Interviewer: The target is archaeal translation initiation factor 2 subunit beta: MAEEYDYNKLLEKARKQLPDKVFKHERLEMPKLSSLIEGNRTFVKRFTDATSIIRRDSKHVMKYLAKELGSQANMEGTSAVFQGKFGSYTINTKFAKYVDLYVLCTECKKPDTTLIKENRMTFVKCEACGAKKHVDEIK

The starting minibinder has 77 residues: GNDDDDSYMFYFLFYDIQFSKFYKALYRIARKNKRKKYIRKFRKFKRFYRKFKRAIKREDFKEAERLFAKLVKIIKQ

The predicted pose of the binder on its target:
Amino acid sequence: MAEEYDYNKLLEKARKQLPDKVFKHERLEMPKLSSLIEGNRTFVKRFTDATSIIRRDSKHVMKYLAKELGSQANMEGTSAVFQGKFGSYTINTKFAKYVDLYVLCTECKKPDTTLIKENRMTFVKCEACGAKKHVDEIK
Amino acid sequence: GNDDDDSYMFYFLFYDIQFSKFYKALYRIARKNKRKKYIRKFRKFKRFYRKFKRAIKREDFKEAERLFAKLVKIIKQ
């Protein structure tokens, strides 16, 4: 009885951490990154358009992706260029992780957020519900 | 631009992240509780979750949608 109650409580906690959109089958309207492999480089075209949709500095997103891919990256015009051959699935998996960590509000799960810096610390501030969450720096 | 194809990849990758969080929680519960019902729930979720990830990677979004519905049902129970 006590063990079963404890596990049911843990399951319910895990369910509550999921966004309501999961249970409603609602689409999260976010950009897909378009990538092309040329030689030993991967180009993400119109990268600045995608990062503008999520209201994020392109260099911040690029730095995160480069770290996650174990790669070096540079901006070339509106494109981000990564050293190495990375498929669209791999890049977009890391981009979805970035959105989850740095764009979505942990309280209301809405993407209406901005990054702010206070006292050498970075926070995600939600414009919809007002929540503010500390996030790790990208090194 | 390309409405359906472009949005499907991100949509399913986002939910892959959410299912990964639930998968980890369910694993911990099953590992700590030796009762068959929690082990079966974990194994059932794991099986469909692996298929879901493969469907996304293949860009088989019809199959990914079908598996998404099954995973949500398991989460609710």

Where do they meet?

Designer: The binder's first helix lies across target helices bearing Tyr7, Tyr89 and Asp100, and a long target loop including Leu18, Leu28 and Lys32. Its other two helices add contacts. All structures and effects here are computed, not measured. Each design is compared with the template, the best so far.

Interviewer: What do N33E and K57W do?

Designer: They are expected to hurt. Binder Asn33, in helix 1, touches target Tyr7, and binder Lys57, in helix 2, touches target Tyr89. The variant cannot be placed reliably, and neither swap can be singled out.

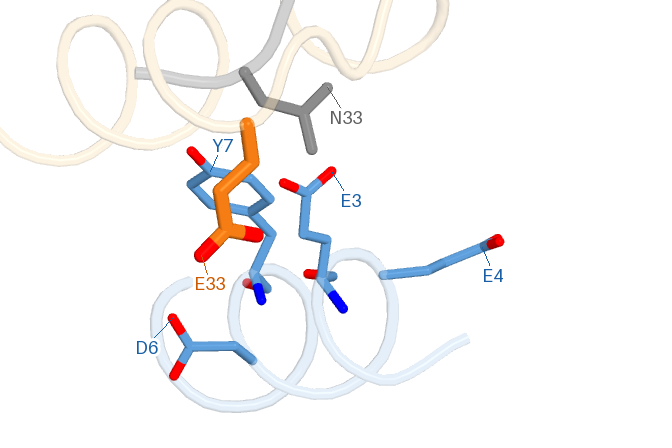
N33E near target Glu3, Glu4 and Tyr7, with the old side chain gray, the new orange and target residues blue. These views use one predicted model apiece and draw its polar contacts as dashes; the discussion ignores those that don't recur across predictions.

Interviewer: And S7W with F14E?

Designer: Binding is predicted to be weaker. In the template's first helix, Ser7 hydrogen-bonds to target Arg27, and Phe14 meets target Pro19, Leu28 and Leu104. A charge may suit that greasy patch poorly, but the new pose is uncertain.

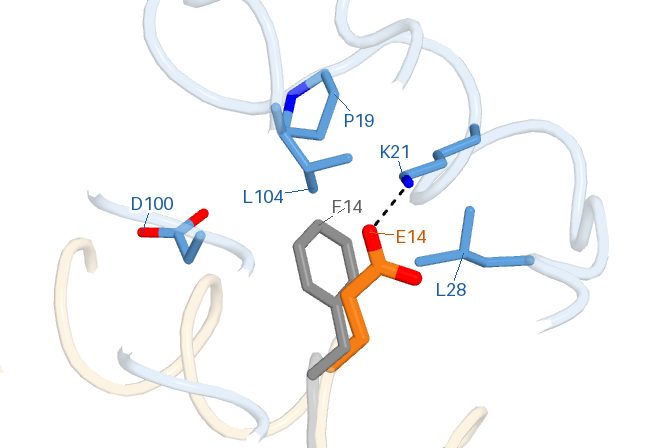
F14E near target Pro19, Leu28 and Leu104.

Interviewer: What about I75W?

Designer: It is predicted to be harmful. Binder Ile75, in helix 3, nestles against target Arg15, Leu18 and Phe23. Tryptophan may be too bulky, though no dependable pose confirms that.

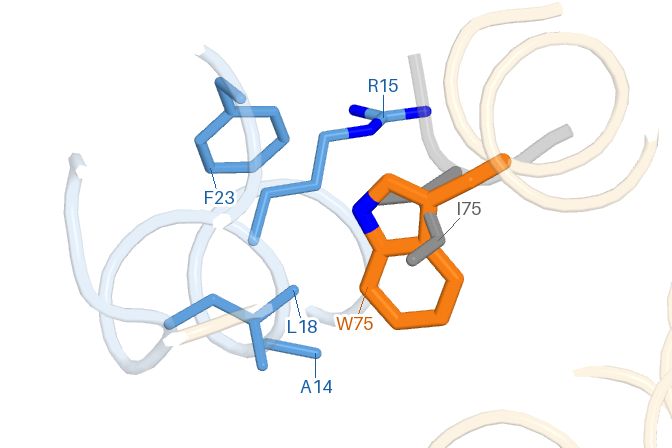
I75W near target Arg15, Leu18 and Phe23.

Interviewer: And M9Y?

Designer: This design is predicted to bind much more tightly and becomes the template. Binder Met9, in helix 1, has no stable contact, whereas tyrosine reaches target Lys32 and Asn92. Its polar-tipped ring plausibly suits their partly polar surface. The binder also shifts: its Tyr8 gains target Lys24, and its Phe10 trades target Leu28 and Val99 for Pro31 and Lys32.

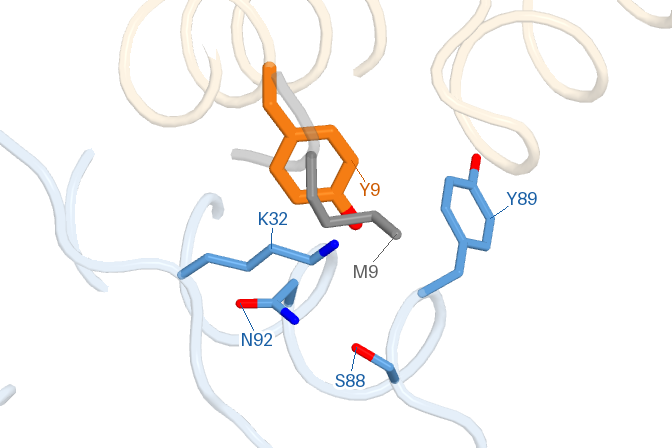
M9Y near target Lys32, Tyr89 and Asn92.

Interviewer: How about L13V with F22M?

Designer: These helix 1 swaps are predicted to be harmless, without gain, so the template stays. Valine touches target Thr93 instead of Tyr89, Asn92 and Ala96. Methionine keeps target Ala14 and Leu18, perhaps preserving enough hydrophobic contact.

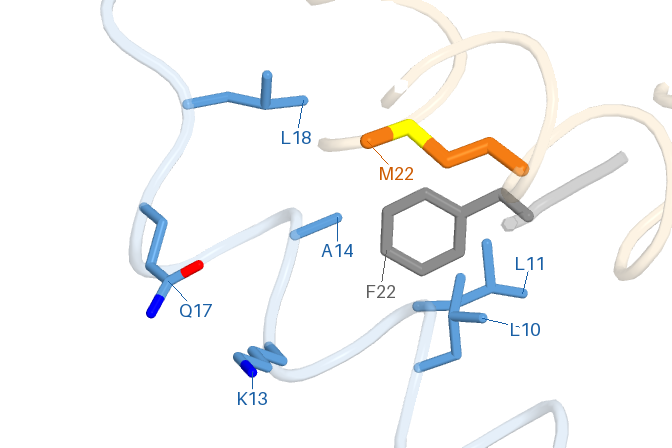
F22M near target Leu11, Ala14 and Leu18.

Interviewer: And K51R?

Designer: It is expected to make little difference and is not kept. Neither side chain at this helix 2 position steadily engages the target.

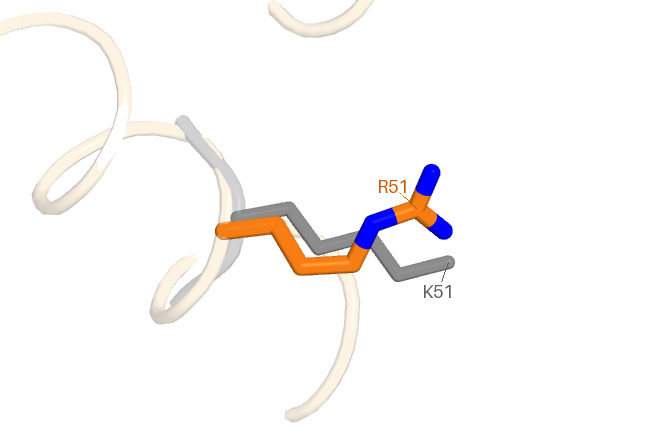
K51R, with no target residue close enough to draw.

Interviewer: What of Y8R with Y9H?

Designer: They are expected to hurt badly. Binder Tyr8 rests on target Lys24, and binder Tyr9 on target Lys32 and Asn92. Arginine might repel the nearby lysine and histidine offers a smaller ring, but the variant has no trustworthy placement.

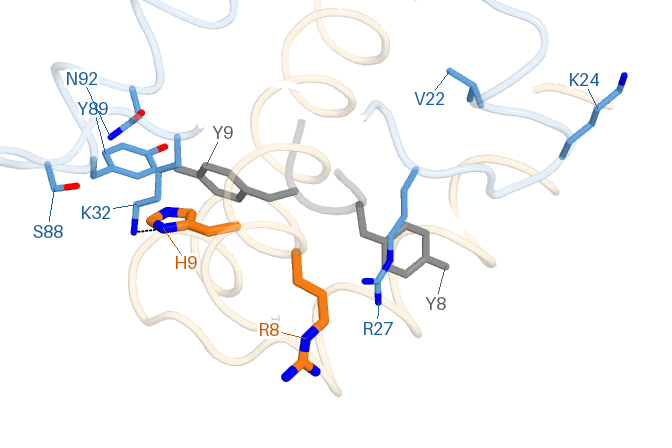
Y8R and Y9H near target Lys24, Lys32 and Asn92.

Interviewer: And L13M?

Designer: Much weaker binding is predicted. Methionine keeps target Tyr89 and Asn92 but exchanges Ala96 for Thr93, while binder Tyr8 and Tyr11 lose target Lys24. Compact, branched side chains may seat the helix better, though the contacts hardly explain so large an effect.

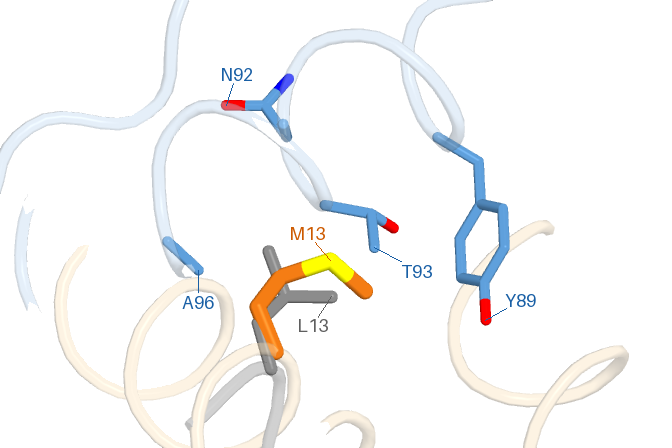
L13M near target Tyr89, Asn92, Thr93 and Ala96.

Interviewer: How do Y8I and F22M fare?

Designer: They are predicted to be harmless, and the template stands. Isoleucine loses target Lys24, while methionine retains target Leu10 and Ala14 but drops Lys13 and Leu18. Neither original ring appears essential.

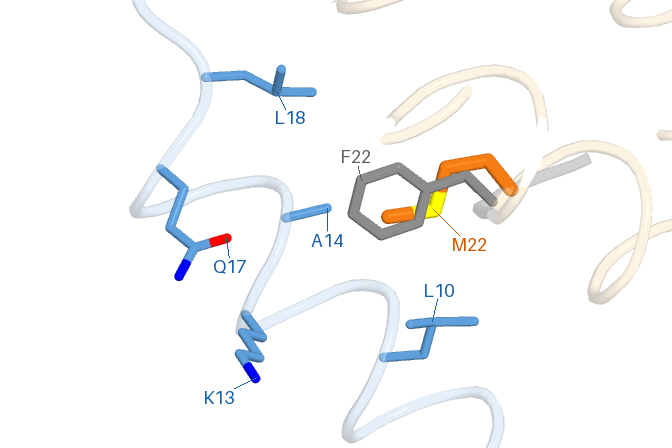
F22M near target Leu10, Ala14 and Leu18.

Interviewer: And S7A with E65Q?

Designer: The pair is expected to hurt. Binder position 7 only grazes the target either way. In helix 3, binder Glu65 leans on target Val22, which glutamine merely brushes, and neighboring binder Phe68 loses target Lys21. A looser hold on that loop may be responsible.

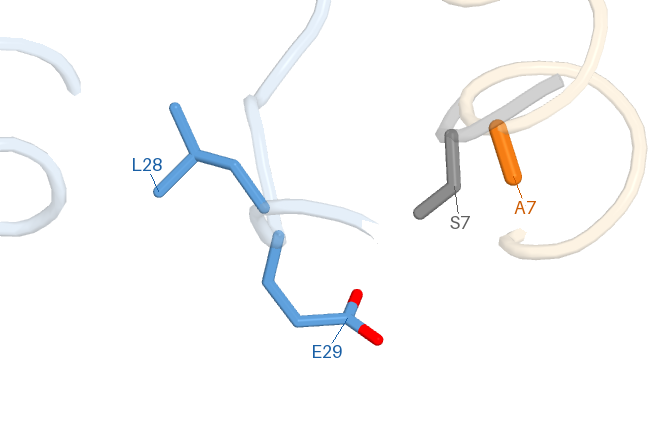
S7A near target Leu28 and Glu29.

Interviewer: What does Y9N do?

Designer: It is predicted to be very harmful. No reliable pose emerges, but asparagine is probably too short to replace the ring lying against target Lys32 and Asn92.

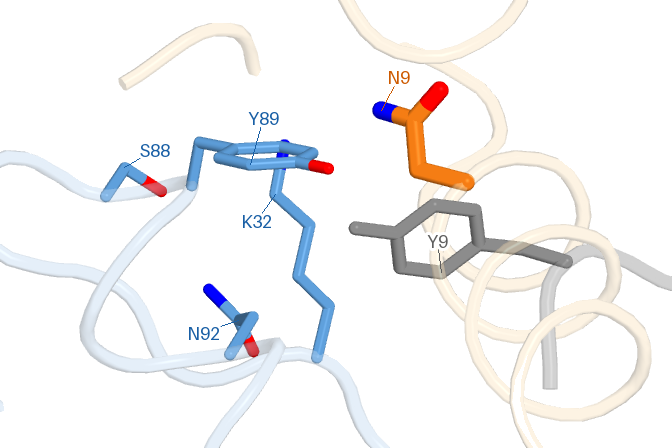
Y9N near target Lys32 and Asn92.

Interviewer: And D6W with L13F?

Designer: This design is predicted to bind far more weakly. Binder position 6, in helix 1, leaves target Lys32 for Pro31, Arg46 and Ala50, while position 13 gains target Lys32 and loses Ala96. The added bulk may drive the accompanying shift, which separates binder Tyr9 and Phe10 from target Asn92.

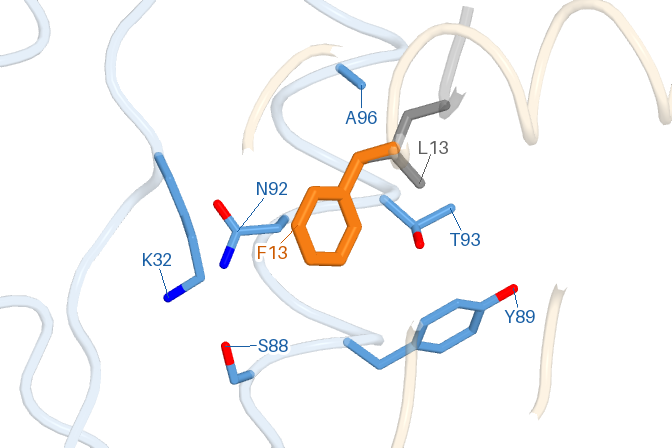
L13F near target Lys32, Tyr89 and Asn92.

Interviewer: How about F14N?

Designer: It is expected to hurt greatly. In this template, binder Phe14 covers target Leu28, Ala96, Val99, Asp100 and Leu104. Small, polar asparagine only skims Ala96 and Asp100, presumably leaving that mostly hydrophobic patch unfilled.

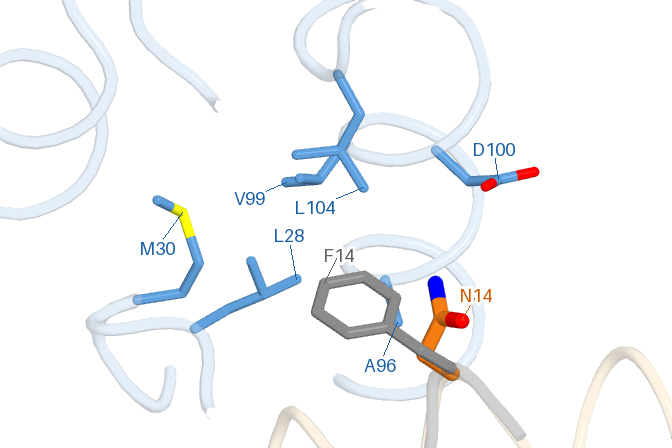
F14N near target Leu28, Val99 and Leu104.

Interviewer: And Y9W?

Designer: Binding is predicted to be much weaker. Tryptophan keeps target Lys32 and Asn92 and adds Ser88 and Tyr89, but binder Phe10 loses target Asn92, and binder Tyr8 and Tyr11 move from target Lys24 to Arg27. The larger ring seems to gain contact at its neighbors' expense.

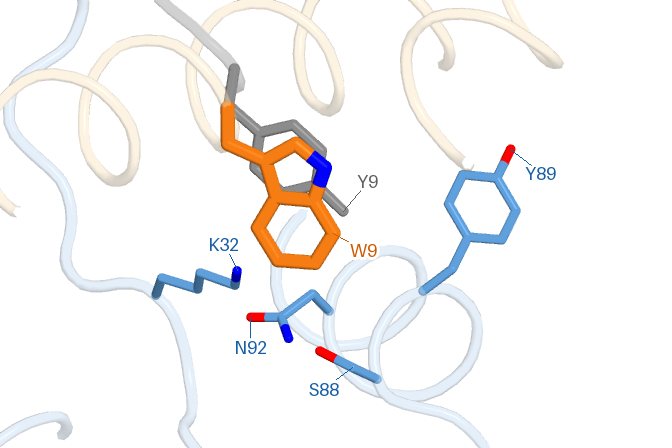
Y9W near target Lys32, Ser88, Tyr89 and Asn92.

Interviewer: What about F14Q with E59G?

Designer: Together they are predicted to be very harmful. They remove binder Phe14's hydrophobic ring and the salt bridge from binder loop residue Glu59 to target Lys32. Either loss could matter, and the resulting pose is unclear.

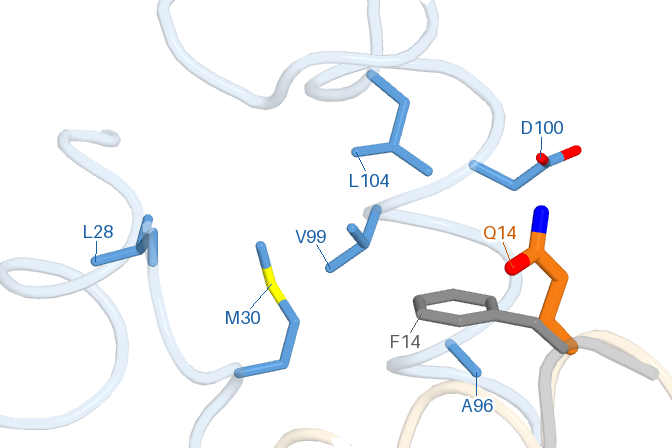
F14Q near target Leu28, Val99 and Leu104.

Interviewer: And Y8F with E59H?

Designer: The design is predicted to bind more weakly. Phenylalanine scarcely reaches target Lys24, and histidine gives up the salt bridge to target Lys32. Since another design tolerates isoleucine at binder position 8, the lost charge is the likelier cause.

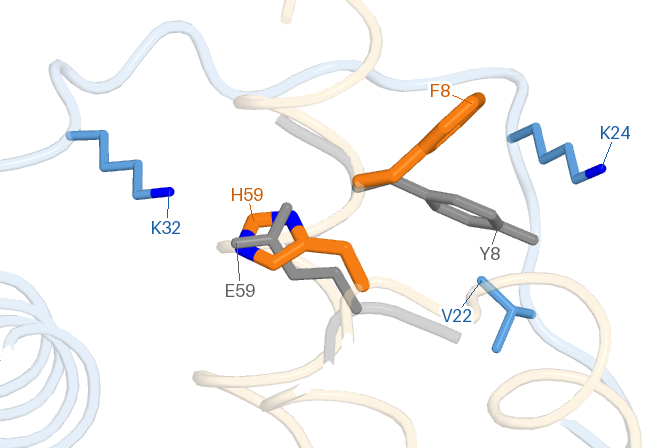
Y8F and E59H near target Val22, Lys24 and Lys32.

Interviewer: What of D4E with F10M?

Designer: These helix 1 swaps are expected to help, and both enter the template. Unlike aspartate, the longer glutamate forms a salt bridge with target Arg27. Flexible methionine keeps target Met30, Lys32 and Asn92, releasing Pro31, Phe95 and Ala96. Binder Asp6 gains a salt bridge to target Lys32, and binder Gln18 and Lys21 engage target Asp100. Those polar links may outweigh the lost packing, though neither swap can take sole credit.

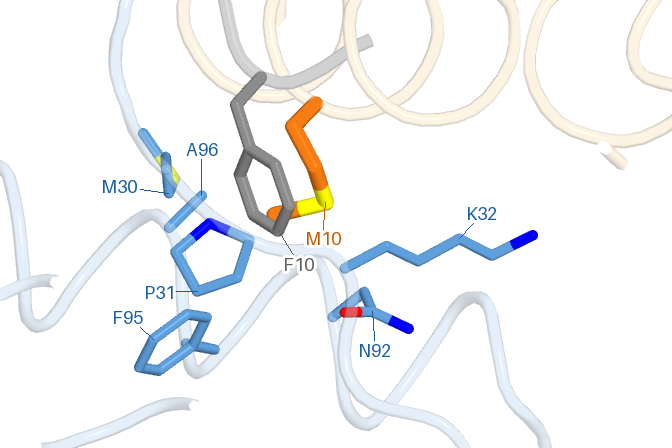
F10M near target Met30, Lys32 and Asn92.

Interviewer: And S7A with I17V?

Designer: Tighter binding is predicted, so both are kept. Alanine gives up a glancing contact with target Arg27. Valine, also in helix 1, retains target Ala96 and Lys97 and adds Asp100, while binder Phe68 and Val72 gain target Lys21 and Leu18, respectively. Smaller side chains may let the binder settle closer, but their separate effects are unknown.

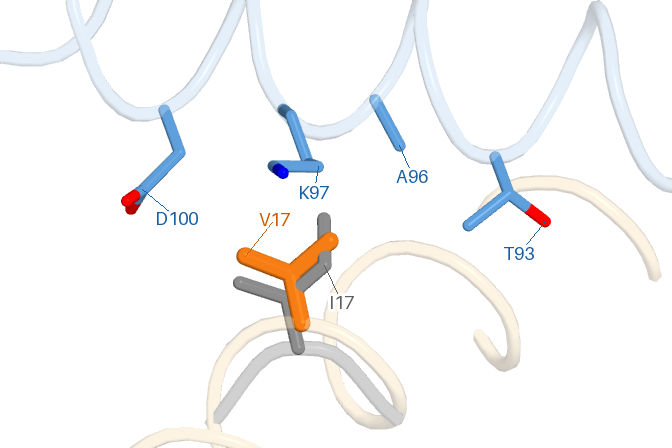
I17V near target Ala96, Lys97 and Asp100.

Interviewer: Which design is best overall?

Designer: The one carrying D4E, S7A, M9Y, F10M and I17V, with a confidently modelled interface and much tighter predicted binding than the start: GNDEDDAYYMYFLFYDVQFSKFYKALYRIARKNKRKKYIRKFRKFKRFYRKFKRAIKREDFKEAERLFAKLVKIIKQ

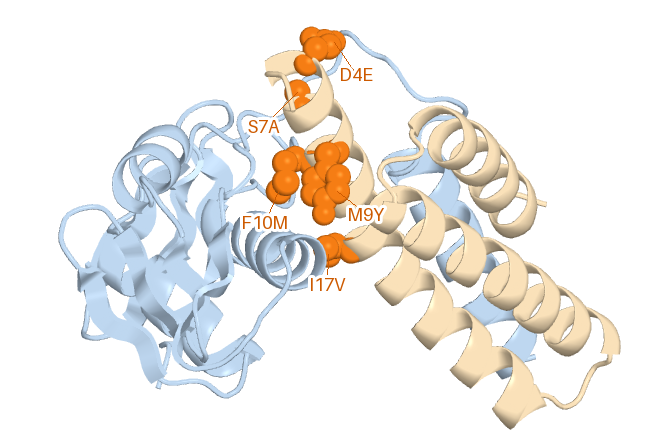
The final complex, with the target pale blue, the binder pale orange and changed side chains as orange spheres.

Interviewer: What does this target want from a binder?

Designer: The predictions favor an interface carried by helix 1: tyrosine at 9 against target Lys32 and Asn92, a compact, branched residue at 13, and phenylalanine at 14 over target Leu28 and Leu104. Methionine at 10 and valine at 17 fit alongside their partner swaps, while 22 accepts phenylalanine or methionine. Around that core, they favor complementary charges, with binder Asp6 and Glu59 facing target Lys32, and binder Lys21 facing target Asp100. They disfavor shrinking or enlarging the ring at 9, methionine or probably phenylalanine at 13, polar residues at 14, and probably losing the acid at 59.